Q: An aspartate in a target loop hydrogen-bonds to the backbone of an antibody's CDR-H3. The target is a PDZ domain of human Na(+)/H(+) exchange regulatory cofactor NHE-RF3, and the binder is an Fv, numbered sequentially along each chain.

Target: LCRLAKGENGYGFHLNAIRGLPGSFIKEVQKGGPADLAGLEDEDVIIEVNGVNVLDEPYEKVVDRIQSSGKNVTLLVCGKK

Starting Fv: VH: QVQLVQSGGGLVKPGGSLRLSCAASGFTFSDYAMSWIRQAPGKGLEWVSDISNDGSSTEYADFVKGRLTISRDNVKNSMYLHMNSLRVEDTAVYYCARGAIALEVWGQGTLVTVSA VL: EIVMTQSPGTLSLSPGETATLSCRASQMLSKAYFAWYQQRRGQAPRLLIYGASIRATDTPDRFRGSGSGTDFILTISRLEPEDFAVYYCQYASSSSRTFGQGTKLEIK

The two are predicted to dock like this:
């Protein structure tokens, strides 16, 4: 479970779509940015945004939930292991 | 209220056809992938097919290919399973469900009986 | 091709006891795509656990999912009468969605 505060340049990561499935995963974590400081890593699969299961939501909807969270977002992720 | 309501089942002879319908309400249908799952009498759950939120991608179980076709209509908030060349072993309750990874919402099930 | 094997096939217990249900996969799985479902007699299945260990909405806290890799466990503590049902594990891969064959939890 990772709580992120938005910095000047957002949360410091990108999302990619999961191949063959609807979900989204973390990519391009910026060193020193909010995502990095919260412990997010590339390839982490997003399971929840602010307590809501997003595994079966399209990429655009997941991005919208994250962008609409104001100054903070809470992500539940699962690493590749 | 989030809901999936199914219709279209029944009795058909081998070689026959049916179209199953699954009507969604209470959520933004076009945001979600949708699945069909079946369960033969007294047996376990078996994935049949799923379709992406915009209909651009479909997947089918191996036993289904060529006979069953999934489709969706995002204007009518409905998903369909077009069943052709039905066999006795296709007899099952067919469930629609929202999602592909985590099936959070299920329809009530529709019985399809294929019998001579 | 991923095969999901549940054990035991049938588990007979009394209310108040703890059930341990196993699901083994033929290859390493990502926890993110692993789920457990409950199906009570005469009803549609319902999602219990997703992400291998996260309880779905309205899943009581006596249900706990655990495991990783090839071995996943559903533990049901303090069994209630409504918990006597069939349980399925499920995994979603890029090309298929596979259910285990089910474990029937029945009253002793």
């Amino acid at each position: 479970l990772c709580r992120l505060a938005k910095g000047e340049n957002g949360y410091g990561f990108h999302l990619n779509a999961i191949r063959g499935l609807p979900g989204s995963f973390i990519k391009e974590v910026q060193k020193g940015g909010p995502a990095d400081l919260a412990g997010l890593e590339d390839e982490d699969v997003i399971i929840e945004v602010n307590g809501v299961n997003v595994l079966d939501e399209p990429y655009e909807k997941v991005v919208d939930r994250i962008q609409s969270s104001g100054k903070n977002v809470t992500l539940l992720v699962c690493g590749k292991k | 209220q989030v809901q999936l309501v199914q219709s279209g089942g029944g009795l058909v002879k081998p070689g026959g056809s049916l179209r199953l319908s699954c009507a969604a309400s209470g959520f933004t249908f076009s945001d979600y992938a949708m699945s069909w799952i079946r369960q033969a009498p007294g047996k376990g759950l078996e994935w049949v097919s799923d379709i992406s939120n915009d209909g651009s991608s479909t997947e089918y179980a191996d036993f289904v290919k060529g006979r069953l076709t999934i489709s969706r209509d995002n204007v009518k908030n409905s998903m369909y399973l077009h069943m052709n060349s039905l066999r006795v072993e296709d007899t099952a309750v067919y469930y629609c469900a929202r999602g592909a990874i985590a099936l959070e919402v299920w329809g009530q099930g529709t019985l399809v009986t294929v019998s001579a | 091709e991923i095969v999901m094997t549940q054990s035991p096939g049938t588990l007979s217990l009394s209310p108040g006891e703890t059930a341990t249900l196993s699901c083994r996969a033929s290859q390493m799985l990502s926890k993110a795509y692993f789920a457990w479902y409950q199906q009570r007699r005469g009803q549609a299945p319902r999602l219990l656990i997703y992400g291998a260990s996260i309880r779905a909405t309205d899943t009581p806290d006596r249900f706990r999912g655990s495991g990783s890799g090839t071995d996943f466990i559903l533990t049901i503590s303090r069994l209630e009468p409504e918990d006597f049902a069939v349980y399925y594990c499920q995994y979603a891969s890029s090309s298929s969605r596979t259910f285990g064959q089910g474990t029937k939890l029945e009253i002793k």

What surrounds that aspartate?

A: Target D56 belongs to a site of loops and hydrophobic strand residues. The heavy chain mostly meets the loops, while the light chain covers target V45, I47, L76 and C78. All structures and effects on binding here are computed, not measured.

Q: What does heavy-chain S57A do? This CDR-H2 serine has no stable target contact.

A: It is predicted to be neutral. Alanine makes no lasting contact either, and serine stays.

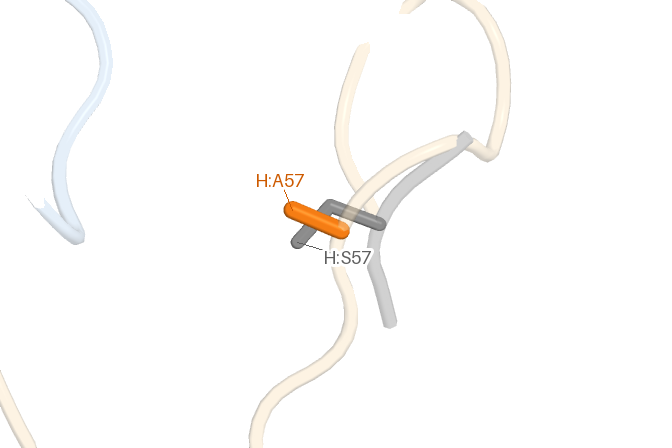
Heavy-chain S57A, with the old side chain gray and the new orange; target residues, blue in close-ups, are too distant to appear. In every panel, a dashed line is a polar contact in that particular model; a bond that most other predictions lack is treated as absent in the text.

Q: And light-chain S94R, where the CDR-L3 serine grazes target R19 and G20?

A: Predicted binding is about the same, so it is not kept. Arginine rests against target L21, but contacts elsewhere with target I18, L21 and P58 are lost, perhaps cancelling the gain.

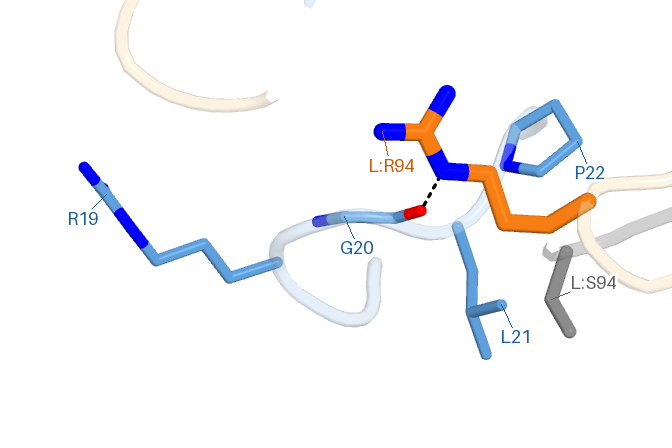
Light-chain S94R beside target R19, G20, L21 and P22.

Q: Heavy-chain G99, in CDR-H3, brushes target D56. What about G99A?

A: The variant is a poorer predicted binder, with no reliable placement on the target. The loop may need glycine's flexibility or small size.

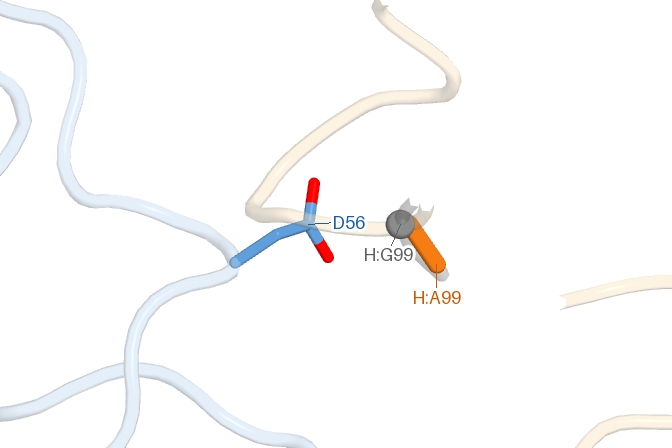
Heavy-chain G99A laid onto the earlier design's pose, near target D56.

Q: Heavy-chain A102 hydrogen-bonds to target D56 through its backbone. How does A102F fare?

A: It is predicted to be deleterious. No convincing complex emerges, possibly because the ring crowds the target loop.

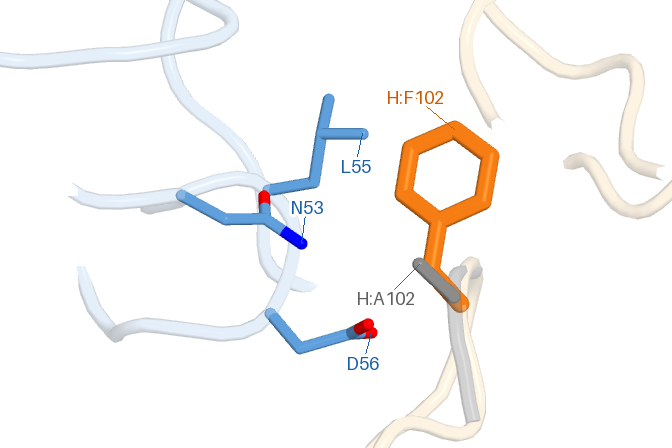
Heavy-chain A102F laid onto the earlier design's pose, near target N53, L55 and D56.

Q: In CDR-L1, light-chain A32 sits against target V45 and C78. What does A32Y do?

A: It gives a poorer predicted binder, whose orientation is uncertain. Tyrosine may be too large to fit against these strands.

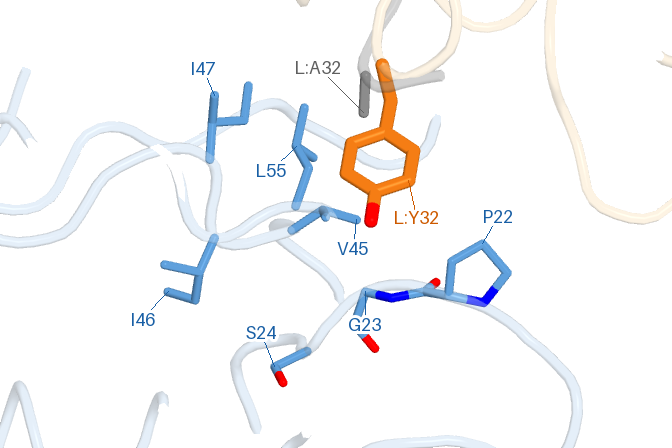
Light-chain A32Y with nearby target residues including V45, I47 and L55.

Q: Its neighbour, light-chain K31, only skims target C78 and K81. What about K31N?

A: That is predicted to be neutral, and lysine stays. Asparagine just reaches target C78, so neither residue seems to contribute much.

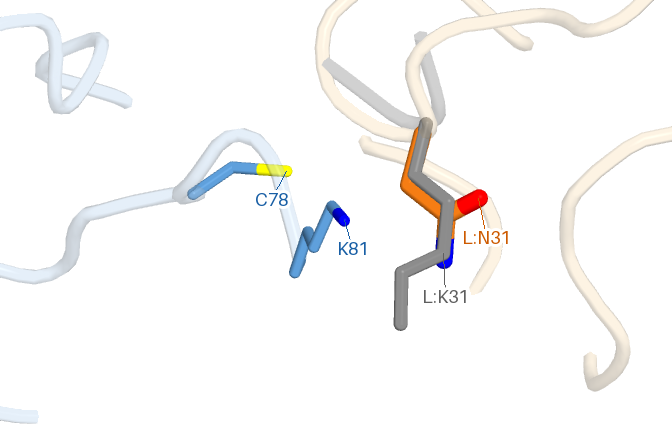
Light-chain K31N beside target C78 and K81.

Q: What of heavy-chain Y32W + light-chain S94R? The CDR-H1 tyrosine lightly touches target D56 and E57, and the serine target R19 and G20.

A: Together they are predicted to be neutral, and neither is kept. Tryptophan lies against target D56, and arginine against target I18, L21 and F25. Elsewhere, heavy-chain S52 gains target G20, while other contacts with target I18 and L21 disappear, suggesting an even trade.

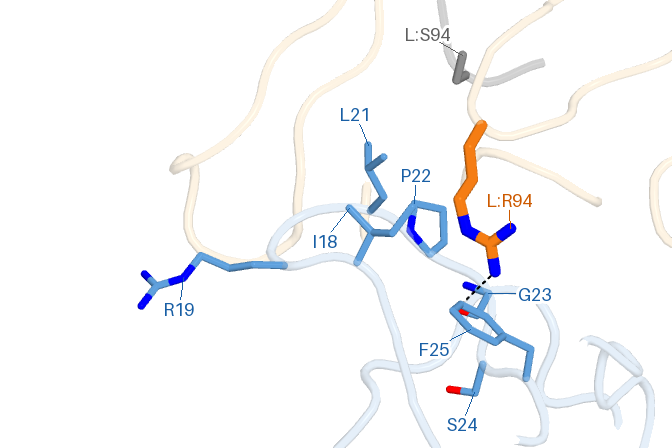
Light-chain S94R in the double variant, with target residues including I18, L21 and F25.

Q: Light-chain R97, in CDR-L3, hydrogen-bonds to the backbone of target G20. What happens with R97F?

A: The mutation is predicted to be deleterious, leaving no dependable pose. Phenylalanine's side chain cannot donate that hydrogen bond, which may be why.

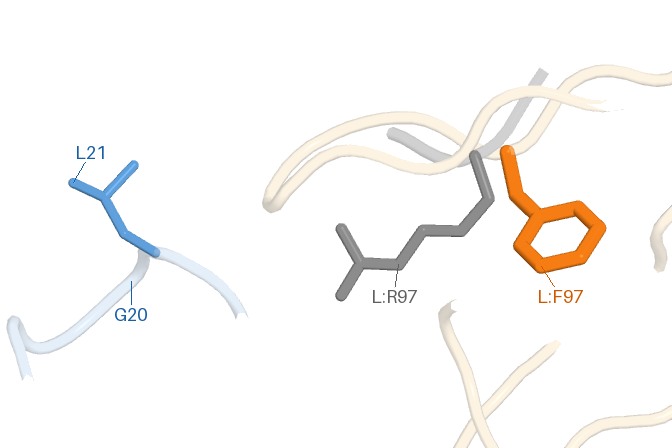
Light-chain R97F near target G20 and L21.

Q: How about heavy-chain N53H + A102S? The CDR-H2 asparagine rests on target P58, and the alanine has its backbone bond to target D56.

A: This variant is a better predicted binder and becomes the best design so far. Histidine still meets target P58. Serine keeps the backbone bond and adds hydrogen bonds to target N53 and D56. A small hydroxyl plausibly suits this polar loop where phenylalanine does not, but neither mutation is tested alone, so the credit belongs to the pair.

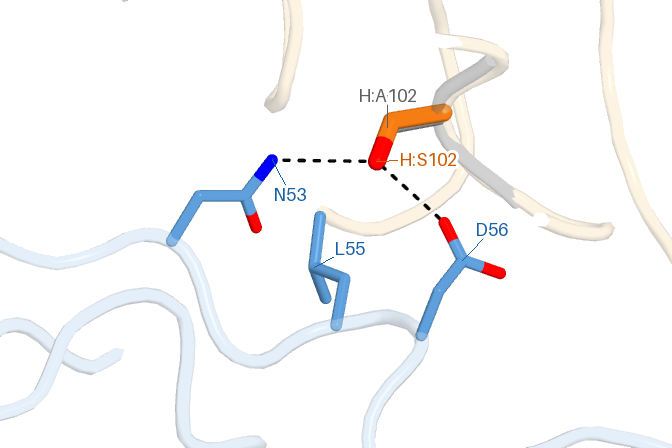
Heavy-chain A102S beside target N53, L55 and D56.

Q: From there, what does heavy-chain S102F + light-chain S94D do? The first serine bonds to target N53 and D56, and the second grazes target R19, G20 and L21.

A: The result is a far poorer predicted binder that cannot be placed with confidence. Phenylalanine removes the hydroxyl and adds bulk, consistent with heavy-chain A102F, though the aspartate may contribute too.

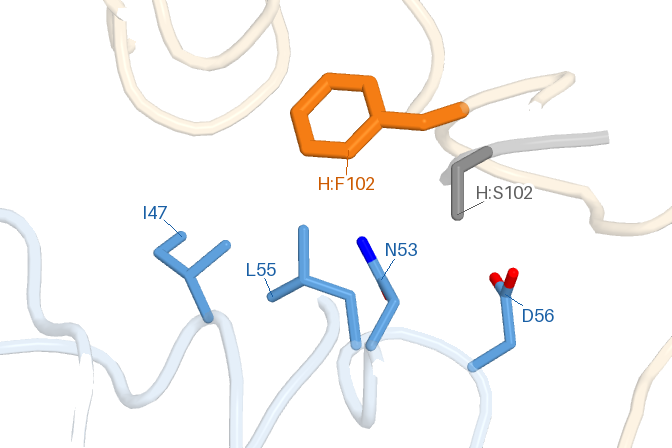
Heavy-chain S102F near target I47, N53, L55 and D56.

Q: Heavy-chain A100 contacts target P22, and its backbone bonds to target D56. What about A100L?

A: It is predicted to be beneficial and joins the best design so far. Leucine keeps the backbone bond but loses the packing against target P22. Meanwhile heavy-chain Y32 gains target E57, and light-chain S94 settles against target G20. The interface may shift subtly; leucine's own contacts do not explain the gain.

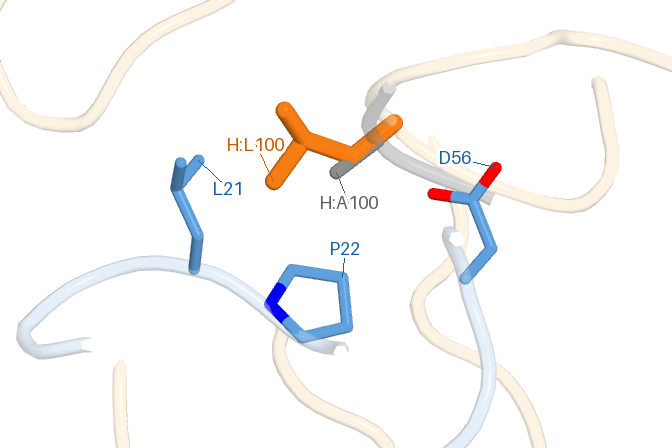
Heavy-chain A100L beside target L21, P22 and D56.

Q: And light-chain A32G, at the alanine facing target V45 and C78?

A: This is a poorer predicted binder. Glycine only brushes target I47, L55 and C78, so the methyl group probably fills useful space. Heavy-chain L100 gains target P22, but heavy-chain Y32 loses target E57.

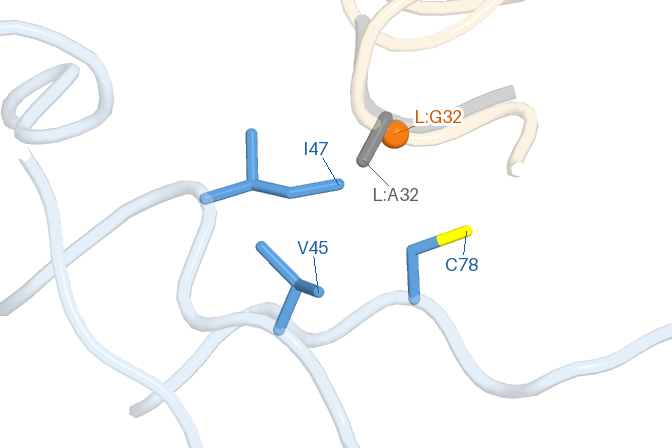
Light-chain A32G facing target V45, I47 and C78.

Q: Light-chain S94 now lies against target G20. What does S94E change?

A: Predicted binding hardly moves, so serine stays. Glutamate forms a salt bridge with target R19, while heavy-chain Y32 loses target E57. The cost of stripping water from the charges may offset their attraction.

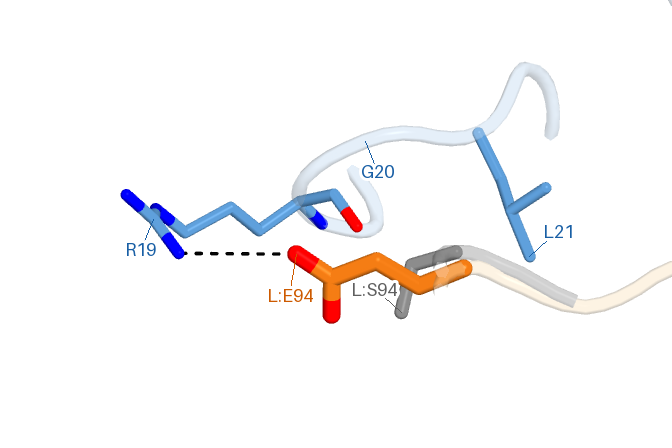
Light-chain S94E beside target R19, G20 and L21.

Q: What about light-chain A32W, again opposite target V45 and C78?

A: It is predicted to be strongly deleterious. Tryptophan contacts target I47 and C78 and hydrogen-bonds to the backbone of target G79, but loses target V45. Taken with glycine and tyrosine, this suggests a space that fits alanine closely.

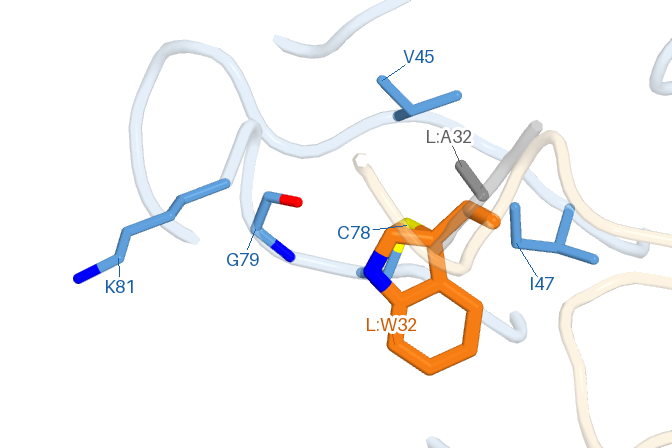
Light-chain A32W among target V45, I47, C78, G79 and K81.

Q: Heavy-chain I101 nestles against target L21, P22 and L55, with a backbone bond to target D56. How does I101R fare?

A: It makes a better predicted binder, now the best design so far. Arginine keeps the bond to target D56 and trades the hydrophobic packing for a hydrogen bond to the backbone of target P22. Heavy-chain A33 gains target P22, and heavy-chain S52 and S57 gain target G20, while light-chain Y33 and S94 lose their packing on that loop. The long hydrogen-bond donor may draw the loop toward the heavy chain.

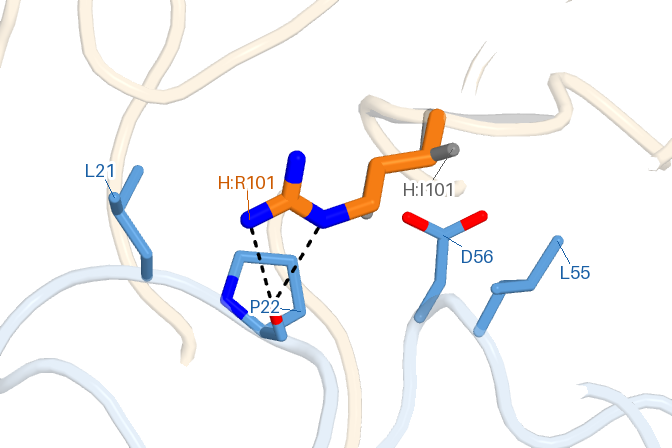
Heavy-chain I101R beside target L21, P22, L55 and D56.

Q: Light-chain Y33, in CDR-L1, leans on target V45 and L55. What about Y33F?

A: It is predicted to be neutral and is not kept. Phenylalanine makes the same contacts, so the ring seems to matter more than the hydroxyl.

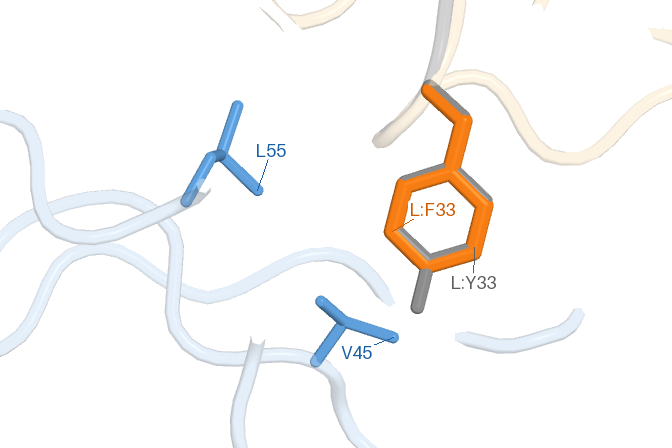
Light-chain Y33F against target V45 and L55.

Q: And light-chain S96T, at a CDR-L3 serine with no persistent target contact?

A: The variant is neither a better nor a poorer predicted binder. Threonine also fails to engage the target, and serine stays.

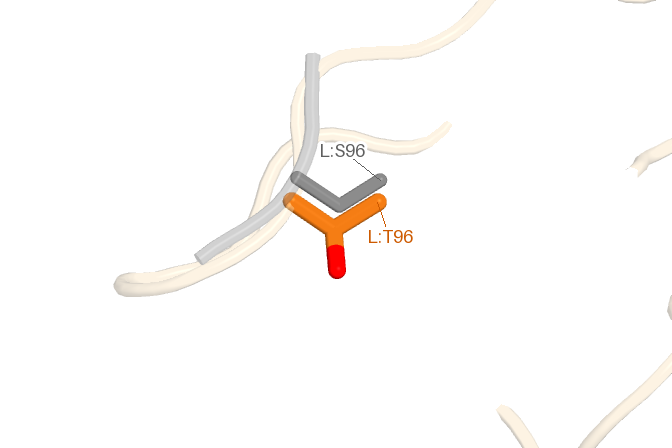
Light-chain S96T, with no target residue near enough to be drawn.

Q: Which design is best overall?

A: The one carrying heavy-chain N53H + A100L + I101R + A102S, with the light chain unchanged. It is a far better predicted binder than the start, although its modelled interface is only moderately confident.

Final Fv: VH: QVQLVQSGGGLVKPGGSLRLSCAASGFTFSDYAMSWIRQAPGKGLEWVSDISHDGSSTEYADFVKGRLTISRDNVKNSMYLHMNSLRVEDTAVYYCARGLRSLEVWGQGTLVTVSA VL: EIVMTQSPGTLSLSPGETATLSCRASQMLSKAYFAWYQQRRGQAPRLLIYGASIRATDTPDRFRGSGSGTDFILTISRLEPEDFAVYYCQYASSSSRTFGQGTKLEIK

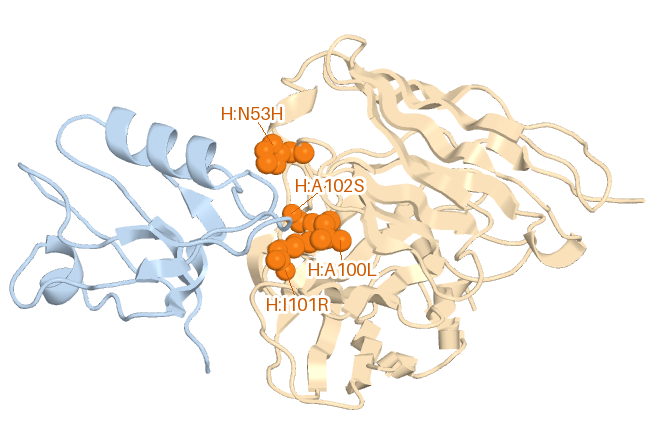
The whole final complex, with the target pale blue, the binder pale orange and the side chains that differ from the start as orange spheres.

Q: What does this target want from a binder?

A: The predictions favor a CDR-H3 whose backbone, at heavy-chain 100 to 102, hydrogen-bonds to target D56. Along that heavy-chain loop they prefer glycine at 99, leucine at 100 and arginine at 101, reaching the backbone of target P22. Small, polar heavy-chain S102 is favored together with heavy-chain H53. Heavy-chain D31 forms a salt bridge with target K61, and heavy-chain E104 bonds to target N53, though neither is varied.

Over the target's hydrophobic strands, the predictions favor alanine at light-chain 32 and accept tyrosine or phenylalanine at light-chain 33. Light-chain Y50 and I54, both untested, complete that patch. The mutations at light-chain 31, 94 and 96 and heavy-chain 57 offer no predicted gain.

The changes to avoid, by these predictions, are alanine at heavy-chain 99, a bulky ring at heavy-chain 102, and glycine or a large aromatic at light-chain 32. Phenylalanine at light-chain 97 is also disfavored, although the arginine's starting hydrogen bond is absent from the final model.